Researcher: The target is a YpoC family protein from Aquibacillus.

Target sequence: MFDKGKQYIAEWKRSKDTIATLYNERKYKDAVEPMLQQVTAFKKALYEVNKKNDSSRETFQSDVKDFSYKPMNVTDRVTFIEENPEQYHCYIQLNELFMELEKIYARAEIMEARNS

Starting minibinder: DDNEEEIEEIIRKFSENLFKFQIMLKRAGKSGKVDRKEYKEYKEVFVEIDDKLLEIADIDSPEELSGYLEELEKEMKKYEKKIKKQ

The two are predicted to dock like this:
């Protein structure tokens, strides 16, 4: 029942303050790798909650068209973060995406329980 | 708590406006609506805004945060209007 995605969301919550510290200390380049790792985790969780596989050769943008559960403008927001992970406002945006995803997971678990 | 939820909403609204403006600037640069010199100038504005955003981590009053971000939005809007004139 969406266990992997909930683990990714929990990992963001545990990691986000450490990542924020890198920006606060002006270590923008050091934030790049952990931010990109967290974007990947976000995307994996988004695929899971929509019961889709990320094994196709299709783009994230194309796959998202079939998703019933997704943040507003998720394709543009994710792409922008992937292109600019050194920018602090991309950290702010990623945190908002994870908060939206957590609400999506809560809603999806209610729907899954009703179908059981 | 109520303050935390209100702070999150204030930040969300600002982040949405900043994101939309960055997309507008990217498109204006690709289309040639702004030249390379203007594009660099506008990008420097975003760097300055981003630097000032680091201070919001220390703001725990919704009223103080809203005022701080309103000042940043005023600067962003000045450049948005300049781009739209072109």

Modeller: All structures and outcomes here come from computation, not from experiment.

Researcher: The first candidate makes the binder edits F21→L and L54→M. F21, in helix 1, has no steady target contact, while L54, in helix 2, rests against target Y23, N24 and Y88. Tighter, looser or the same binding?

Modeller: Tighter, by prediction, so this becomes the incumbent, the design that further edits build on. M54 keeps those neighbours and also reaches target R26 and Y28. The flexible methionine may suit this patch better than branched leucine, but neither edit can be credited alone.

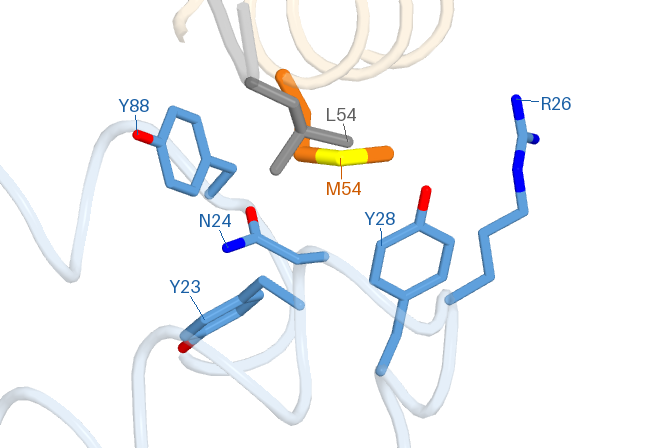
L54→M beside target Y23, N24, R26, Y28 and Y88, with the old side chain gray, the new one orange and target residues blue. Here and below, any dashes link polar atoms that lie close in one sampled model; the text follows the consensus of the predictions, so the two can differ.

Researcher: Binder K26 in helix 1 forms a salt bridge with target E83. Binder D50 in helix 2 sits against target Q87, Y88 and H89, hydrogen bonding to the backbone of Y88 and H89. Would K26→P with D50→P bind less well?

Modeller: Yes, far less well in the prediction, which finds no reliable bound arrangement. The incumbent stays. Proline removes both charges and probably distorts the helices.

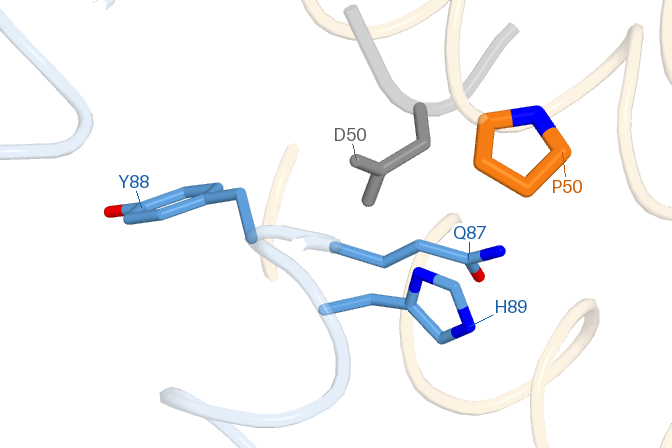
D50→P beside target Q87, Y88 and H89.

Researcher: Binder S15 in helix 1 hydrogen bonds to the target's H89 backbone and touches its I92. Binder D51 in helix 2 makes a salt bridge with target R26 and a hydrogen bond to Y28. Does S15→G with D51→N impair binding?

Modeller: Yes, predicted binding is impaired, and both are dropped. G15 only grazes target H89 and I92, and N51 just brushes Y28. Losing the hydroxyl, the charge or both could be responsible.

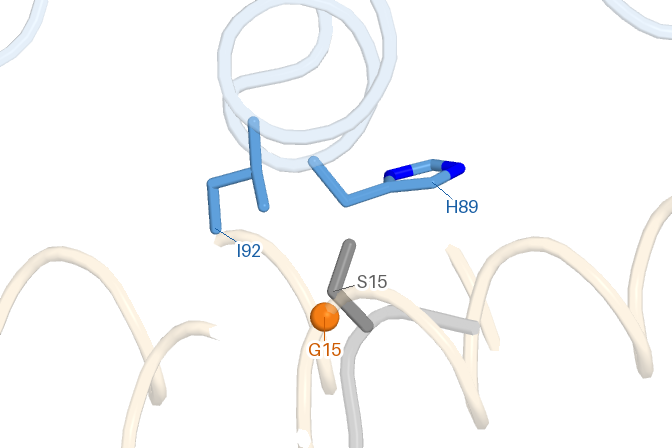
S15→G beside target H89 and I92.

Researcher: Next come S15→N, F19→Y and L53→R. S15 bonds to target H89; F19, in helix 1, lies against target R77, F80, H89 and Q93; L53, in helix 2, touches target Y88. What happens to complex formation?

Modeller: It is predicted to be strongly disfavoured, with no dependable placement of the binder, so none is kept. Crowding at position 15 or a buried charge at 53 is plausible, but the effects cannot be separated.

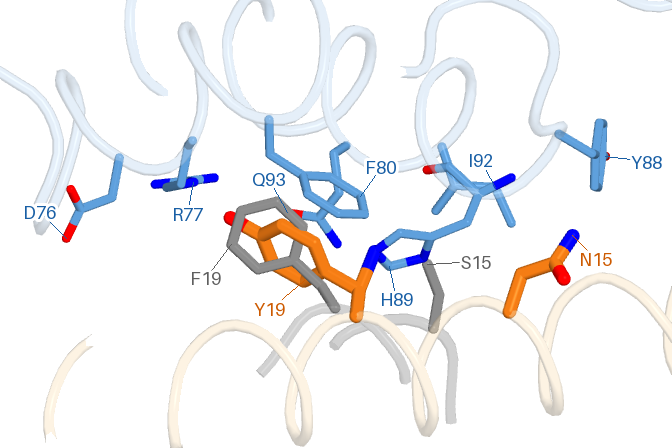
F19→Y and S15→N among target D76, R77, F80, Y88, H89, I92 and Q93.

Researcher: Binder D51 engages target R26 and Y28, and binder E55, a helical turn along, also pairs with R26. How does D51→E with E55→D compare with the incumbent?

Modeller: It is expected to bind more weakly and is set aside. D55 retains a salt bridge to target R26, but E51 has no lasting contact. The longer acid may fit poorly in this version of the interface.

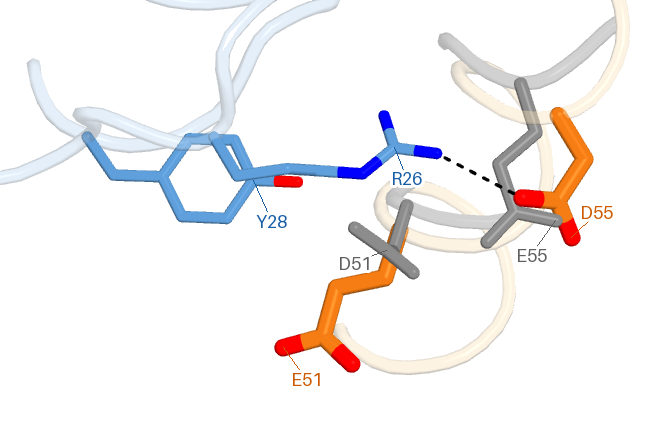
D51→E and E55→D beside target R26 and Y28.

Researcher: Verdict on F19→Y alone, changing the ring that meets target R77, F80, H89 and Q93?

Modeller: Beneficial, as computed, and it becomes the incumbent. Y19 lies against target F80 and Q93, while binder R27 loses a salt bridge to target D76. A hydroxyl might suit these partly polar surroundings, but the contacts do not explain the gain.

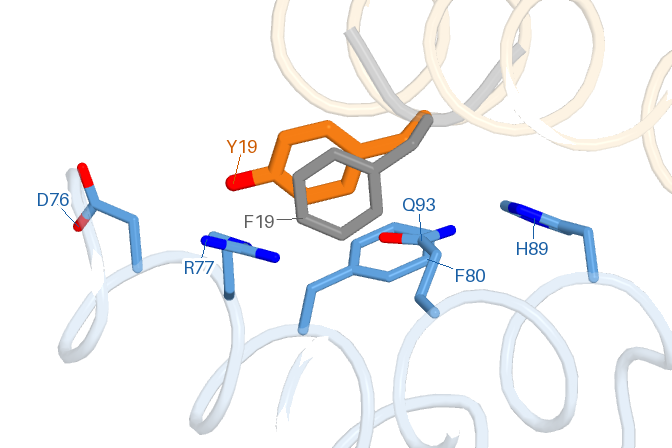
F19→Y among target D76, R77, F80, H89 and Q93.

Researcher: Now D50→A, L53→I and E55→K. D50 holds the target backbone at Y88 and H89, L53 touches target Y88, and E55 pairs with target R26. Tighter, looser or the same?

Modeller: Much looser, by prediction, with no credible complex, so the incumbent stands. Losing D50's hydrogen bonds is a likely cause, though the candidate also reshapes position 53 and puts a positive charge near target R26.

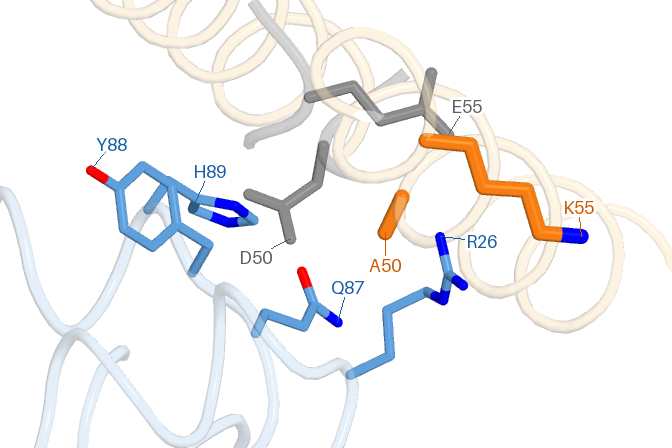
D50→A and E55→K with target R26, Q87, Y88 and H89.

Researcher: D50→N with D51→A neutralises the acid at that backbone site and the one facing target R26 and Y28. Would this bind less well?

Modeller: Yes, modelled binding is far poorer, and neither edit is kept. No trustworthy arrangement emerges. Asparagine is close to aspartate in size, which hints that charge matters, but the edit at 51 clouds that reading.

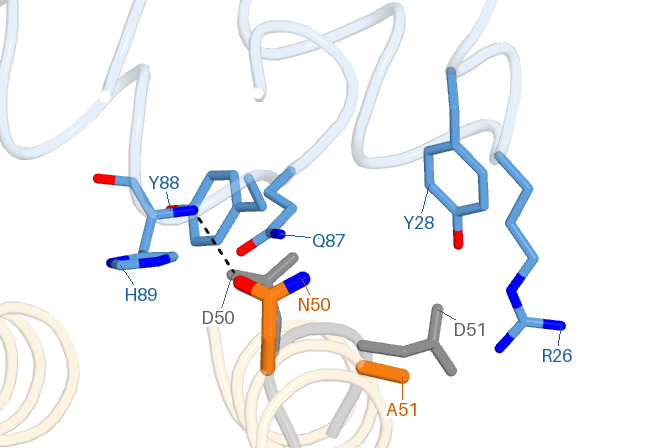
D50→N and D51→A with target R26, Y28, Q87, Y88 and H89.

Researcher: Binder E55 leans on target R26 and forms a salt bridge with it. Does E55→K alone impair binding?

Modeller: No, predicted binding is about the same, and the incumbent keeps E55. K55 scarcely reaches target R26, while binder D51 now rests against that arginine. The salt bridge from 55 seems dispensable here, perhaps because D51 already supplies an acid.

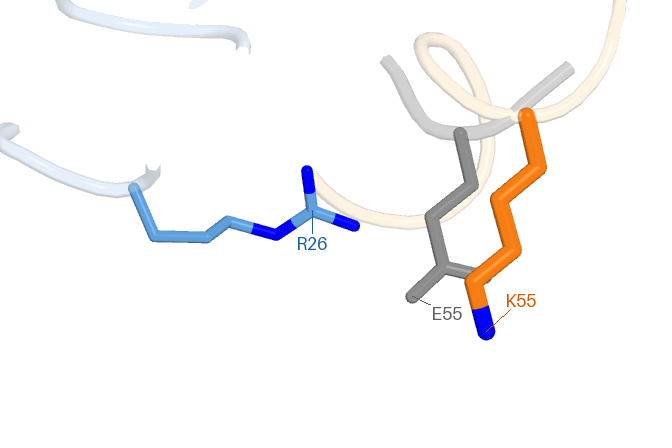
E55→K beside target R26.

Researcher: Predict the effect on complex formation of D50→W, replacing the aspartate against target Q87, Y88 and H89.

Modeller: It is predicted to be strongly disfavoured, so D50 stays. The binder has no well-defined position. Tryptophan cannot accept those backbone hydrogen bonds and is probably too bulky as well.

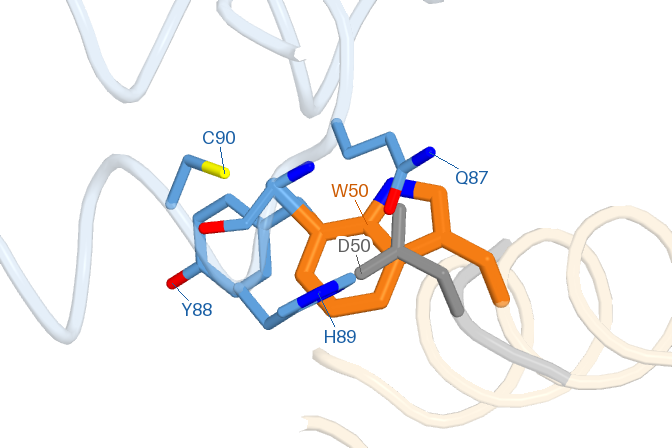
D50→W beside target Q87, Y88, H89 and C90.

Researcher: And D50→A alone, leaving only a methyl group at that site? How does it compare with the incumbent?

Modeller: It is expected to bind far more weakly, again without a reliable complex, and is discarded. Since a small replacement also suffers, crowding cannot be the whole story, and the lost hydrogen bonds look important.

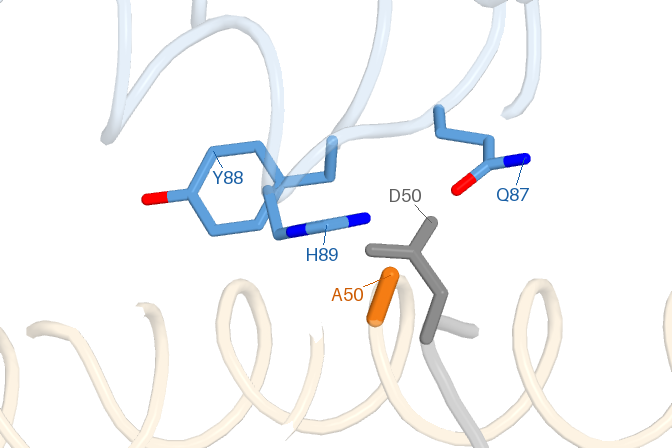
D50→A beside target Q87, Y88 and H89.

Researcher: Verdict on D50→T, which offers a hydroxyl where the carboxylate meets the target's Y88 and H89 backbone?

Modeller: Severely detrimental in the prediction, with the binding mode unresolved, so the incumbent is unchanged. Backbone NH groups near the start of a helix are good partners for a carboxylate, and threonine probably lacks the reach and charge to substitute.

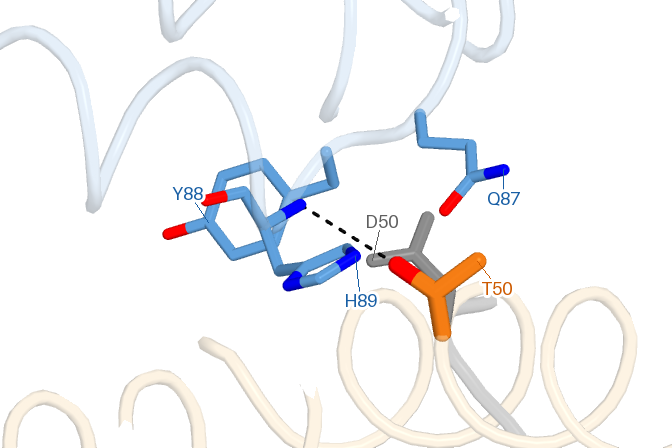
D50→T beside target Q87, Y88 and H89.

Researcher: Binder M54 currently touches target Y23, N24, R26 and Y88. Is M54→A tighter, looser or the same?

Modeller: Tighter, as modelled, making it the new incumbent. A54 still touches target Y88, and its backbone hydrogen bonds to target N24. The small side chain may let the helix settle closer, which could be worth more than methionine's wider reach.

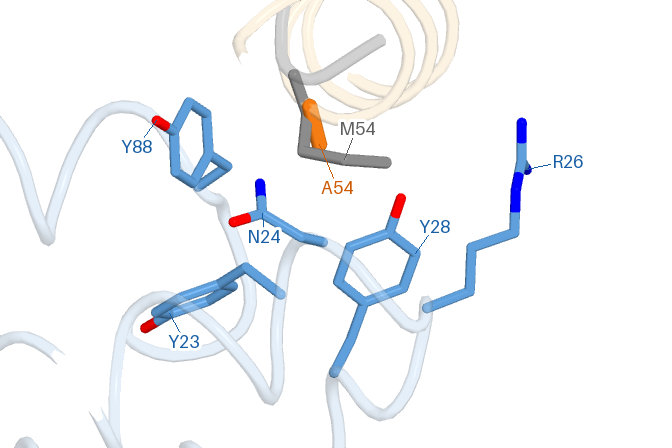
M54→A among target Y23, N24, R26, Y28 and Y88.

Researcher: Binder D51 engages target R26 and Y28, binder L53 touches target Y88, and binder E55 pairs with R26. Would D51→E, L53→F and E55→D together bind less well?

Modeller: No, they are predicted to bind better, and all three join the incumbent. F53 spreads across target Y88, H89 and I92, E51 rests on target Y28, and D55 keeps the salt bridge. The ring plausibly fills a largely nonpolar patch. The same acid swaps are unfavourable in the earlier candidate, which points toward F53, but positions 19 and 54 also differ now, so its effect is not isolated.

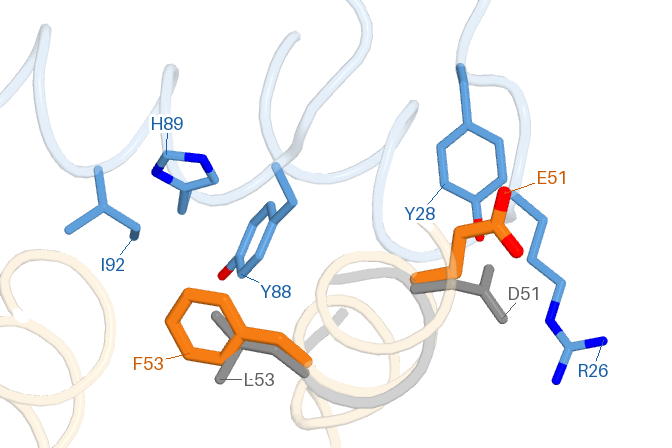
L53→F and D51→E with target R26, Y28, Y88, H89 and I92.

Researcher: Consider Y19→N, A54→M and D55→E. Y19 lies on target R77 and F80, A54 touches target Y23 and Y88 and bonds to N24, and D55 pairs with target R26. Do these edits impair binding?

Modeller: Yes, computed binding is impaired, so the incumbent holds. N19 shifts to target H89 and Q93, M54 gains target Y28 but loses the N24 bond, and E55 preserves the salt bridge. Binder F53 also slips off target I92. The missing ring at 19 and renewed bulk at 54 may both contribute.

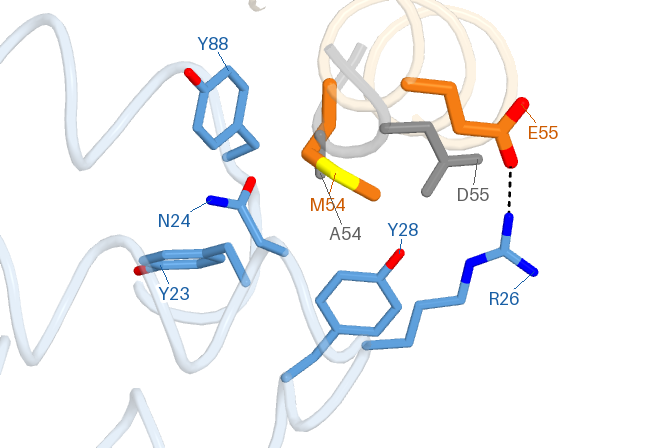
A54→M and D55→E among target Y23, N24, R26, Y28 and Y88.

Researcher: Binder L18 in helix 1 sits against target H89. What does L18→R do to complex formation?

Modeller: It is predicted to be strongly disfavoured, and L18 is retained. No convincing bound structure appears. A long, charged side chain is probably hard to accommodate where leucine covers the histidine.

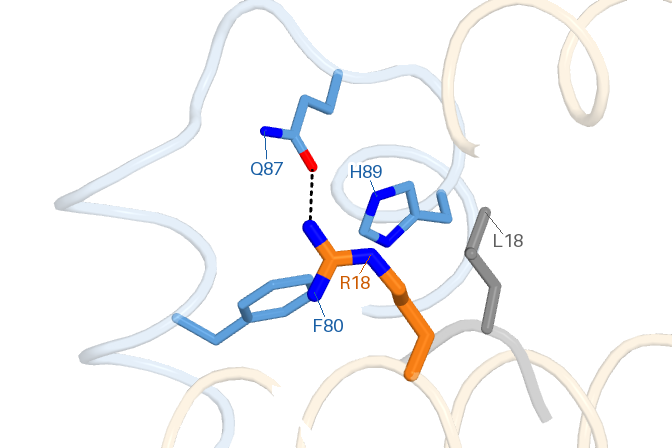
L18→R beside target F80, Q87 and H89.

Researcher: Take S15→Q, Y19→V and I56→W. S15 bonds to target H89 and Q93 and touches I92, Y19 meets target R77 and F80, and I56, in a loop, skims target Y88. How does this candidate compare?

Modeller: It is expected to bind far more weakly and is not adopted. Q15 touches target H89 and I92 without serine's hydrogen bonds, V19 meets target F80 and H89, and W56 finds no stable partner. The lost bonds and ring are plausible causes, though neither is isolated.

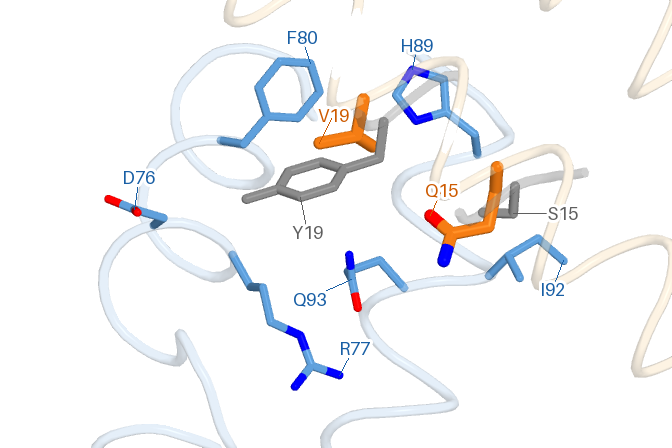
S15→Q and Y19→V among target D76, R77, F80, H89, I92 and Q93.

Researcher: Which design is best overall?

Modeller: The incumbent, predicted to bind far better than the start. Its net edits are F19→Y, F21→L, D51→E, L53→F, L54→A and E55→D.

Final sequence: DDNEEEIEEIIRKFSENLYKLQIMLKRAGKSGKVDRKEYKEYKEVFVEIDEKFADIADIDSPEELSGYLEELEKEMKKYEKKIKKQ

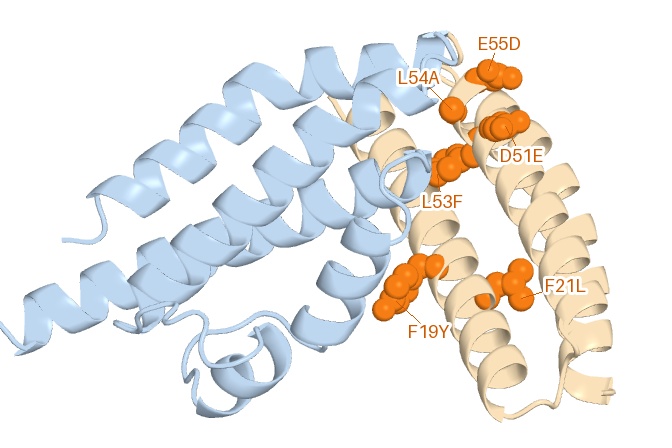
The whole final complex, with the target pale blue, the binder pale orange and side chains that differ from the start as orange spheres.

Researcher: What does this target want from a binder?

Modeller: The predictions most clearly favour aspartate at binder position 50, hydrogen bonded to the target backbone at Y88 and H89. Alanine, threonine and tryptophan each cost a great deal there. Nearby on helix 2, they favour a small alanine at 54 by target N24 and, less certainly, phenylalanine at 53 over target Y88, H89 and I92. The acids at 51 and 55, facing target Y28 and R26, seem more adaptable, depending on their surroundings.

On helix 1, they favour nonpolar leucine at 18 against target H89, tyrosine at 19 against target F80, and probably a small hydrogen-bonding serine at 15, though that position only changes alongside others. Binder Q22 bonds to target Q87 and H89, and binder K26 pairs with target E83, but their separate worth is untested.

The predictions argue against replacing D50, placing arginine at 18 or restoring methionine at 54, and, more tentatively, against proline in the contacting helices.